# Nanobody replacements against a fungal ferroxidase

The target is a ferroxidase from Agaricomycotina: MNPSPLSAEDYHKLSDRAMDNILESLEEAIDAGVGRNAEEGWESGVLTLSCGPHGTYVLNKQPPNQQIWLSSPLSGPKRYDYSLGVWFYTRDGSTLKQLMEAELAELAGESVGVWVERR

The starting nanobody, numbered sequentially along its chain: QVQLVEYGGGSVQAGGYLRLSCVASGSLDNLIVSGWYRQAPGKERELVASIISRGNINYADSVKGRFTISRDNAKNTVYLQMNSLKPEDTAVYYCAAVARYNVKEIYWGQGTQVTVSS

Backbone model:
Amino acid sequence: MNPSPLSAEDYHKLSDRAMDNILESLEEAIDAGVGRNAEEGWESGVLTLSCGPHGTYVLNKQPPNQQIWLSSPLSGPKRYDYSLGVWFYTRDGSTLKQLMEAELAELAGESVGVWVERR
Amino acid sequence: QVQLVEYGGGSVQAGGYLRLSCVASGSLDNLIVSGWYRQAPGKERELVASIISRGNINYADSVKGRFTISRDNAKNTVYLQMNSLKPEDTAVYYCAAVARYNVKEIYWGQGTQVTVSS
Repeated sequence: MNPSPLSAEDYHKLSDRAMDNILESLEEAIDAGVGRNAEEGWESGVLTLSCGPHGTYVLNKQPPNQQIWLSSPLSGPKRYDYSLGVWFYTRDGSTLKQLMEAELAELAGESVGVWVERR
Repeated sequence: QVQLVEYGGGSVQAGGYLRLSCVASGSLDNLIVSGWYRQAPGKERELVASIISRGNINYADSVKGRFTISRDNAKNTVYLQMNSLKPEDTAVYYCAAVARYNVKEIYWGQGTQVTVSS
């Protein structure tokens, strides 16, 4: 009983939601003064977070693979797959939410909430 | 190839509890994500809970605080503890898992009936 694979429509719905939620989370954190010198950006489907001397995060959709790709200045590139309600990294079993929250907390020196799959 | 077998379904009064088990035919280390779906008559199959191999857990809003998912690697088993059961929880519950070597494929159990009477 294996229903249809993830459709292109569902992939875009889920990945757009994740990117939007992440962007809004970052905007809220920056507006609240978290992570001084940080600046988020969105252009042509690419999300960036400049962290000053720490480098820049880049997130983008990868429709051919039905993935979200992350470039982290701390931990390098990661490619996230979606299943069972979560964006996860196959290599170590971590989630996109876990990585963003852990690394941003390290850089900011305080907890940073990041909504990914839902608010 | 992974086979999943559910145990623990049955009938219970509202306010009661049940514990579902899902035994995997291979090591849980090969299953990057495991979880439970349910399907009530006339409704679409919906995610109830999932657990990542490194312990991150996700719940549907309708069960959060009442259900607990866990795994026991020594027994190759994923559990769903269902407390404070409601008639709305009546459904066939399916174990699901995703293998590390092919993340595009979902493995499914045969399902176990849970019936909650008022």

All structures and effects here are predicted, and none has been measured.

## N58V

The binder's Asn58, in CDR2, grazes the target's Leu84, Gly85 and Arg118. Briefly, how does N58V affect binding? No real effect is predicted. Valine still brushes Gly85 and Arg118, apparently trading one marginal contact for another.

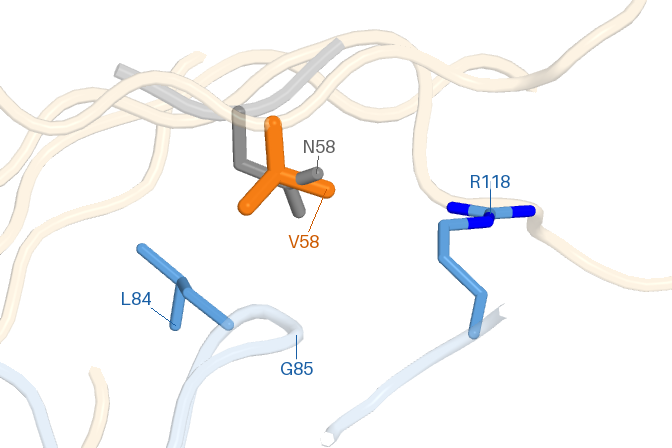
N58V beside the target's Leu84, Gly85 and Arg118, with the old side chain gray, the new one orange and target residues blue. Only one of the repeated predictions is pictured each time, with dashes for its possible hydrogen bonds; the discussion ignores those that don't recur across predictions.

## I52L and I106D

The binder's Ile52 (CDR2) rests on the target's Val86, Gly93 and Thr95, and Ile106 (CDR3) on its Leu84. What do I52L and I106D do to the strength of the complex? They weaken it in the model. Leu52 loses Gly93, while Asp106 leaves Leu84 for Pro3 and a hydrogen bond to Ser83. Uncovering the nonpolar Leu84 may be costly, though either replacement could be responsible.

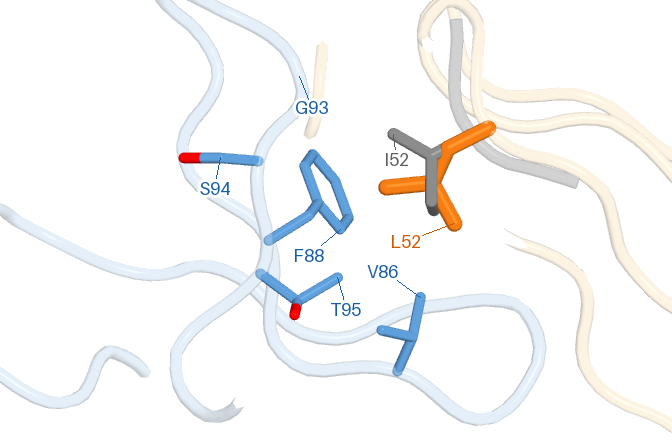
I52L with the target's Val86, Gly93 and Thr95.

## Y59E

The binder's Tyr59 (CDR2) hydrogen-bonds through its backbone to the target's Arg118. Is Y59E deleterious to binding? No, it is predicted to be advantageous, and this candidate becomes the current lead. Glutamate keeps the same backbone bond, so the contacts do not explain the gain.

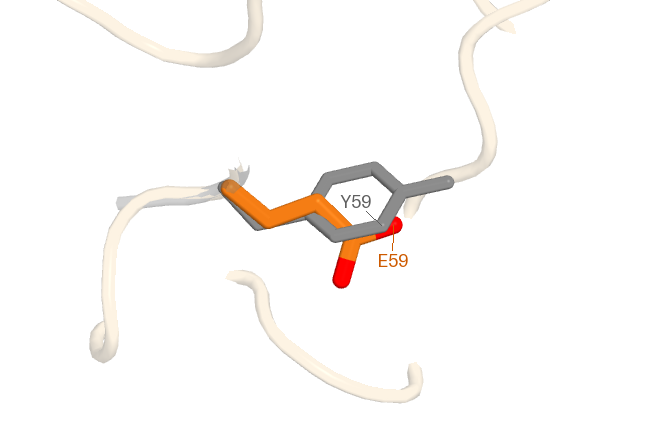
Y59E, with no target residue close enough to draw.

## R54D

The binder's Arg54 (CDR2) lies against the target's Asp92 and Gly93, hydrogen-bonding to the Asp92 backbone. How does binding fare with R54D? It is greatly impaired in the model. Aspartate loses these contacts and merely brushes Gln98, probably because Asp92 repels its negative charge.

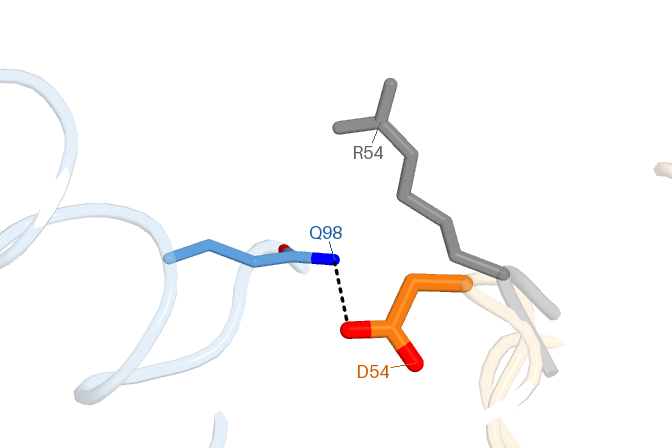
R54D near the target's Gln98, with the old binder laid onto the new pose.

## R100G and K104T

In CDR3, Arg100 hydrogen-bonds to the target's Thr90 backbone, while Lys104 bonds to its Asn65 backbone and forms a salt bridge with Asp81. What do R100G and K104T do to the complex? They are predicted to weaken it greatly. All three links vanish, a likely cause that cannot be assigned to one replacement.

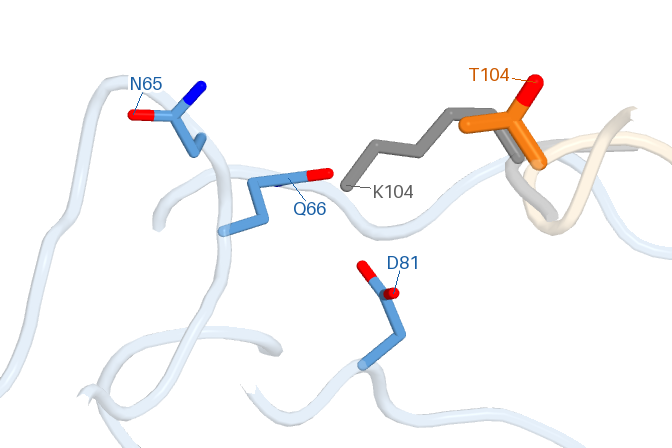
K104T with the target's Asn65, Gln66 and Asp81.

## S34T

The binder's Ser34 (CDR1) just reaches the target's Leu84. Is S34T deleterious? No, it is neutral in the model. Threonine remains equally peripheral, and new packing of the binder's Ala96 on Leu84 brings no clear benefit.

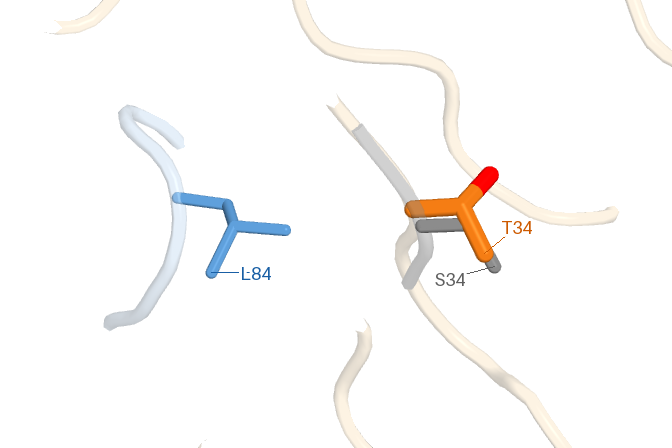
S34T beside the target's Leu84.

## A97Y

The binder's Ala97 (CDR3) lightly touches the target's Leu84. What does A97Y mean for binding? The prediction is impairment. Tyrosine finds no lasting target contact, although the binder's Arg100 gains a bond to the Arg91 backbone. The large ring may disturb the base of CDR3.

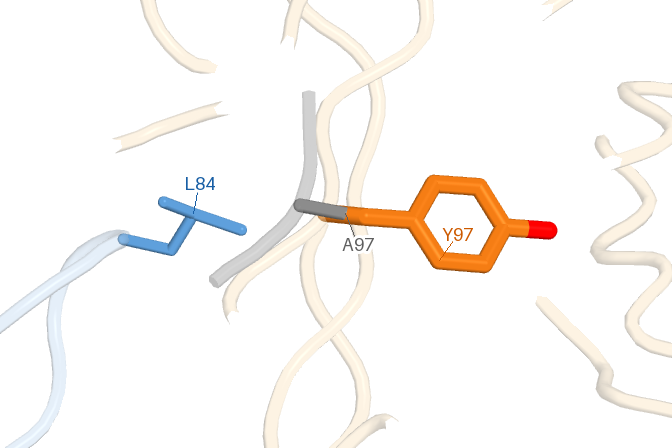
A97Y near the target's Leu84.

## V33F

The binder's Val33 (CDR1) nestles against the target's Leu84, Val86 and Phe88. What does V33F do to the strength of the complex? It weakens it greatly in the model, and no reliable bound arrangement emerges. This nonpolar patch probably has room for valine but not for an aromatic ring.

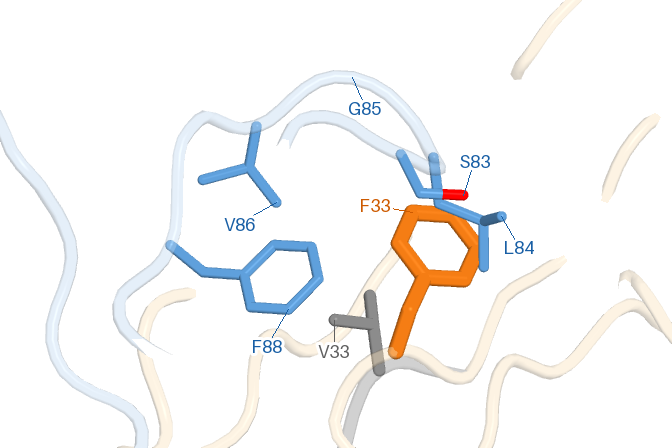
V33F laid onto the earlier design's pose, with the target's Leu84, Val86 and Phe88.

## S53A

The binder's Ser53 (CDR2) skims the target's Gly93. Is S53A harmful to binding? No, it is predicted to be neutral. Alanine keeps the same faint contact, suggesting that the hydroxyl contributes little.

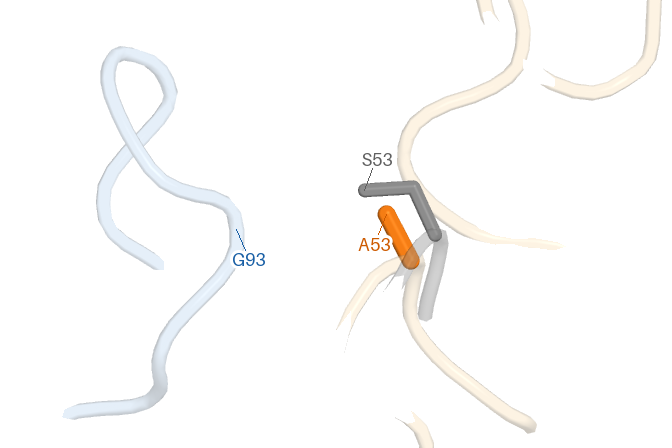
S53A beside the target's Gly93.

## R54N

The binder's Arg54 still contacts the target's Asp92 and Gly93. Briefly, does R54N alter binding? No notable effect is predicted. Asparagine hydrogen-bonds to the backbones of both residues. Given the aspartate result, avoiding negative charge here seems more important than supplying positive charge.

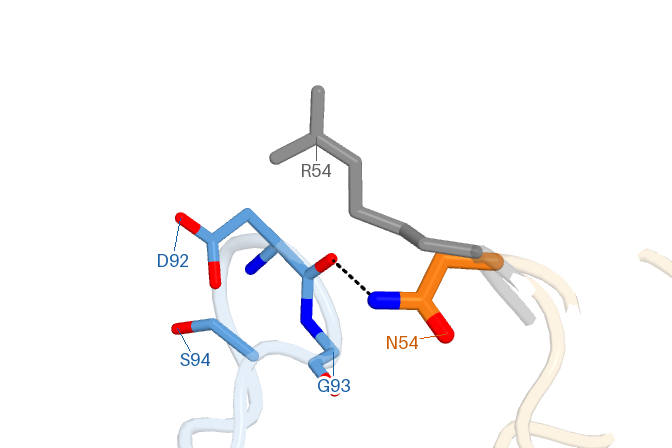
R54N with the target's Asp92, Gly93 and Ser94.

## V103L

The binder's Val103 (CDR3) sits against the target's Asp81 and Phe88. What does V103L do to the complex? The model shows it much weakened. Leucine also reaches Thr90, but the binder's Lys104 loses its salt bridge to Asp81. The extra bulk may push the loop out of place.

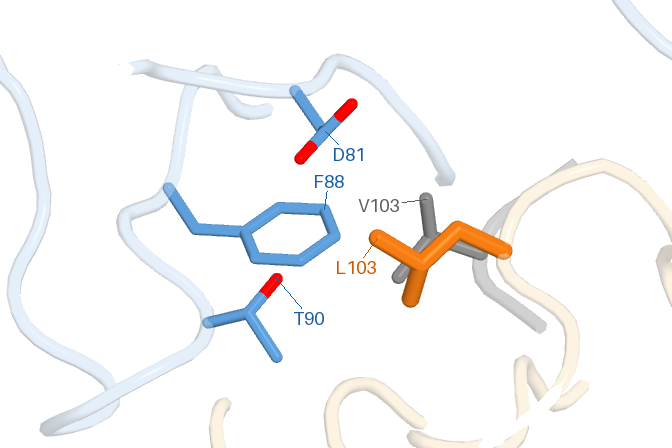
V103L with the target's Asp81, Phe88 and Thr90.

## R100V

The binder's Arg100 hydrogen-bonds to the target's Thr90 backbone. Is R100V deleterious? No, the computed effect is neutral. Valine only grazes Thr90, so that bond appears dispensable. The earlier loss with R100G and K104T may therefore reflect the missing lysine or the flexibility of glycine.

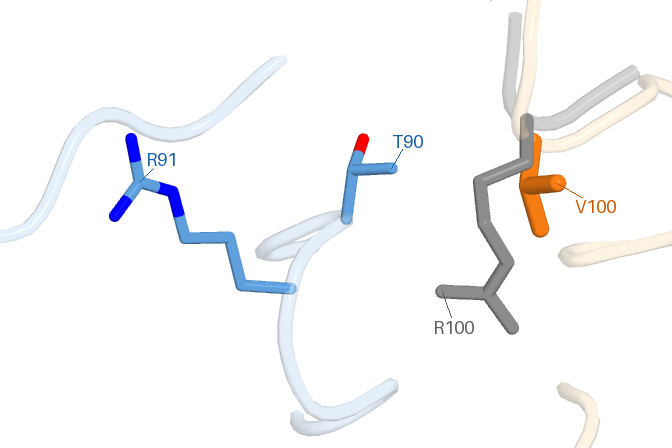
R100V near the target's Thr90 and Arg91.

## V103I

The binder's Val103 presses on the target's Asp81 and Phe88. How does binding respond to V103I? It is predicted to suffer, though less than with leucine. Isoleucine keeps both contacts and branches as valine does, so even one extra carbon may crowd this site.

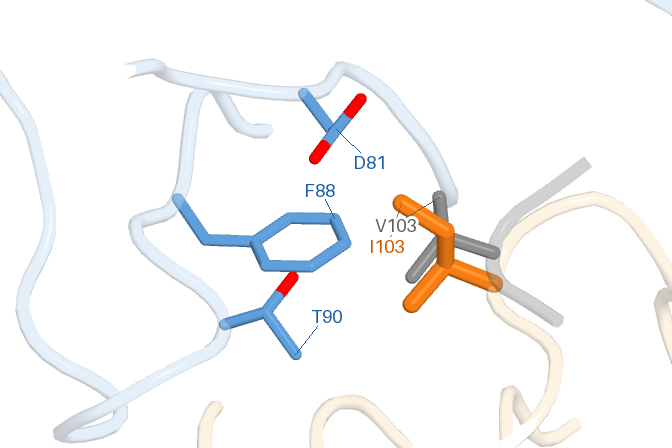
V103I with the target's Asp81, Phe88 and Thr90.

## R54K and E59S

The binder's Arg54 meets the target's Asp92 and Gly93, and the backbone of Glu59 bonds to its Arg118. What do R54K and E59S do to the strength of the complex? Nothing notable is predicted. Lysine keeps the packing and charge but drops the hydrogen bond to Asp92, while serine preserves the backbone bond. Much the same interface survives, which may explain the tolerance.

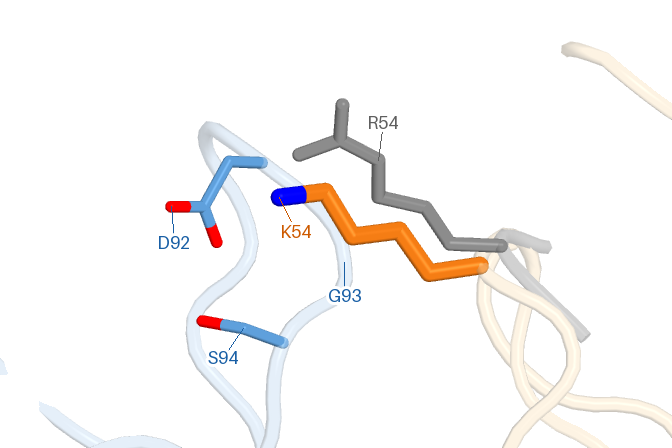
R54K with the target's Asp92, Gly93 and Ser94.

## I52T

In the current lead, the binder's Ile52 leans on the target's Phe88, Gly93 and Thr95. Is I52T deleterious? No, it is advantageous in the model, and this candidate takes the lead. Threonine hydrogen-bonds to the Gly93 backbone, and the binder's Arg54 gains a salt bridge to Asp92 and contact with Ser94. A smaller, polar side chain seems to suit this loop's exposed backbone.

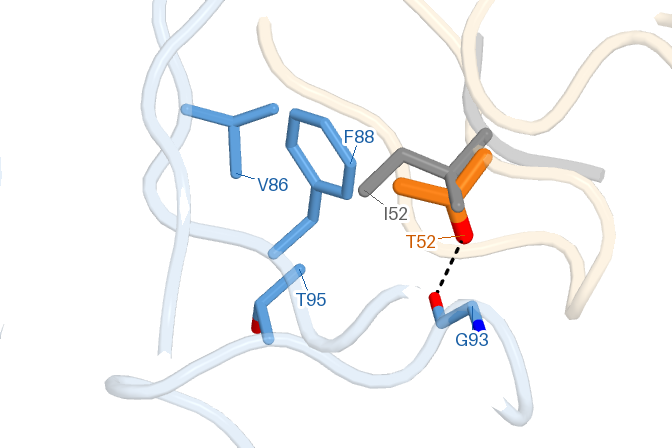
I52T with the target's Phe88, Gly93 and Thr95.

## S50T and E59F

The binder's Ser50 (CDR2) touches the target's Leu84 and hydrogen-bonds to its backbone, while Glu59 bonds to Arg118. How do S50T and E59F affect binding? They are predicted to impair it. Phe59 keeps its backbone bond, but Thr50 loses the bond to Leu84. The binder's Asn58 also loses one to Gly85, and packing around Leu84 shifts. These lost bonds may matter, as may the return of an aromatic residue at 59.

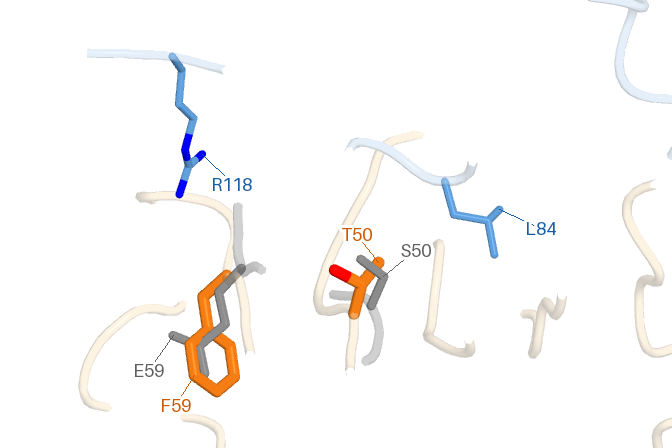
S50T and E59F with the target's Leu84 and Arg118.

## R100N and V103K

The binder's Arg100 now bonds to the backbones of the target's Thr90 and Arg91, and Val103 contacts Asp81 and Phe88. What do R100N and V103K do to the complex? They weaken it in the model. Asn100 only brushes Thr90, and Lys103 forms a salt bridge with Asp81 but abandons Phe88. The earlier single replacements make position 103 the likelier cause, though this pair cannot prove it.

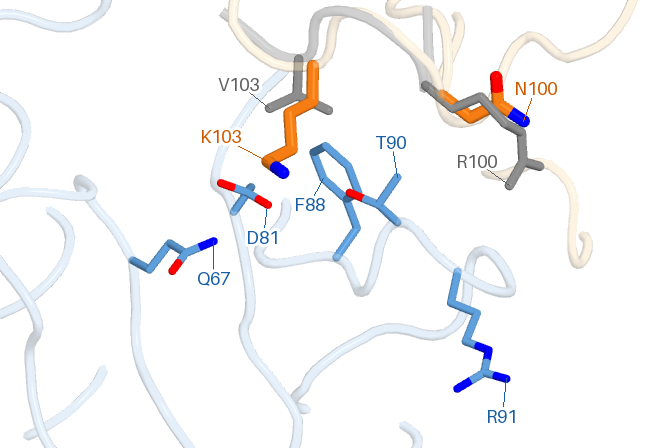
V103K and R100N with the target's Asp81, Phe88, Thr90 and Arg91.

## N56G and Y101S

The binder's Asn56 (CDR2) touches the target's Thr95 and hydrogen-bonds to Gln98, while Tyr101 (CDR3) has no persistent target contact. Are N56G and Y101S deleterious? No, they are predicted to be advantageous, and both enter the current lead. Gly56 makes only faint contacts and Ser101 no steady ones. However, the binder's Arg54 backbone now bonds to Gln98, and its Ala96 and Val98 settle on Leu84. The loops may seat better, but neither replacement can be credited alone.

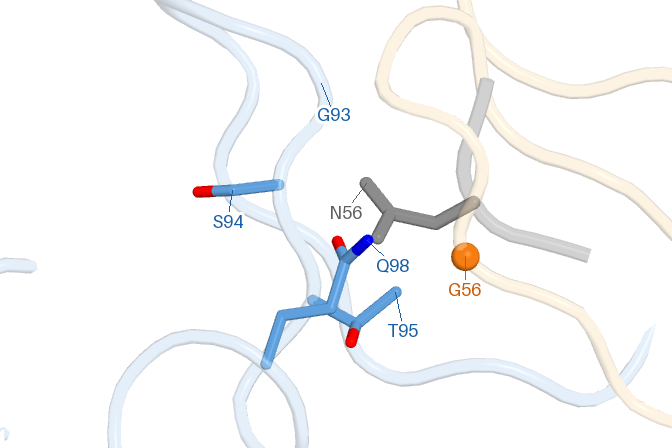
N56G with the target's Thr95 and Gln98.

## G35P

The binder's Gly35 (CDR1) lies at the edge of contact with the target's Leu84. Briefly, what follows for binding from G35P? Severe impairment is predicted. Proline packs against Leu84, but the binder's Leu47 and Ser50 stop doing so, and Lys104 loses its bond to Asn65. The rigid ring probably distorts the strand or crowds Leu84.

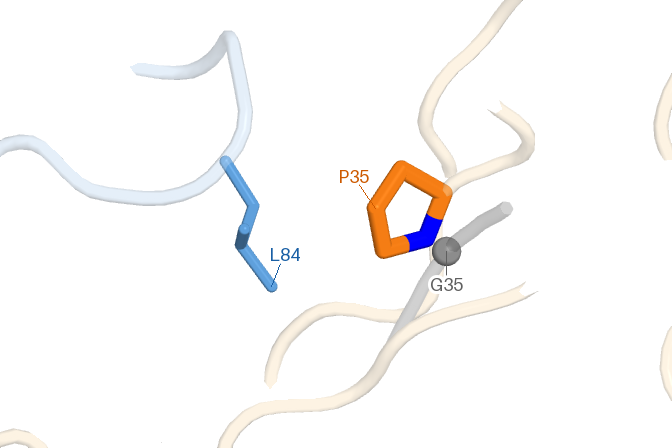
G35P beside the target's Leu84.

## The final design

The best design carries I52T, N56G, Y59E and Y101S. It is predicted to bind far better than the starting nanobody, with a confidently modelled interface.

Its sequence is: QVQLVEYGGGSVQAGGYLRLSCVASGSLDNLIVSGWYRQAPGKERELVASITSRGGINEADSVKGRFTISRDNAKNTVYLQMNSLKPEDTAVYYCAAVARSNVKEIYWGQGTQVTVSS

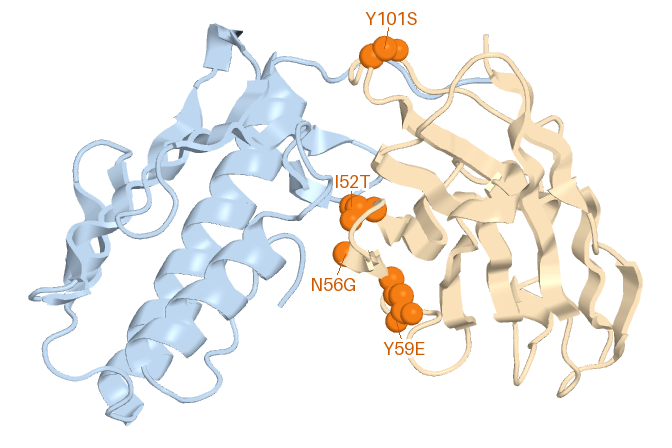
The final complex, with the target pale blue, the binder pale orange and the side chains that differ from the start as orange spheres.

## What this target wants

The predictions favor a close, largely nonpolar fit around the target's Leu84, supplied by the binder's Val33, Tyr37, Leu47, Ala96, Val98 and Ile106, with Ser50 bonding to the Leu84 backbone. The binder's Ile32, Val33 and Val103 cover the target's Phe88. Compact side chains are favored: valine at 33 and 103, glycine at 35 and alanine at 97.

Along the target's Asp92 and Gly93, the predictions favor a small hydrogen-bond donor at binder position 52 and a positive or neutral polar residue at 54. Glutamate does better than tyrosine at 59, and Gly56 and Ser101 help as a pair. Lys104, bonded to the target's Asn65 backbone, seems worth keeping, although it was never replaced alone. Binder positions 34, 53, 58 and 100 each tolerate some change.

The predictions argue against negative charge at 54, proline at 35, and added bulk at 33, 97 or 103.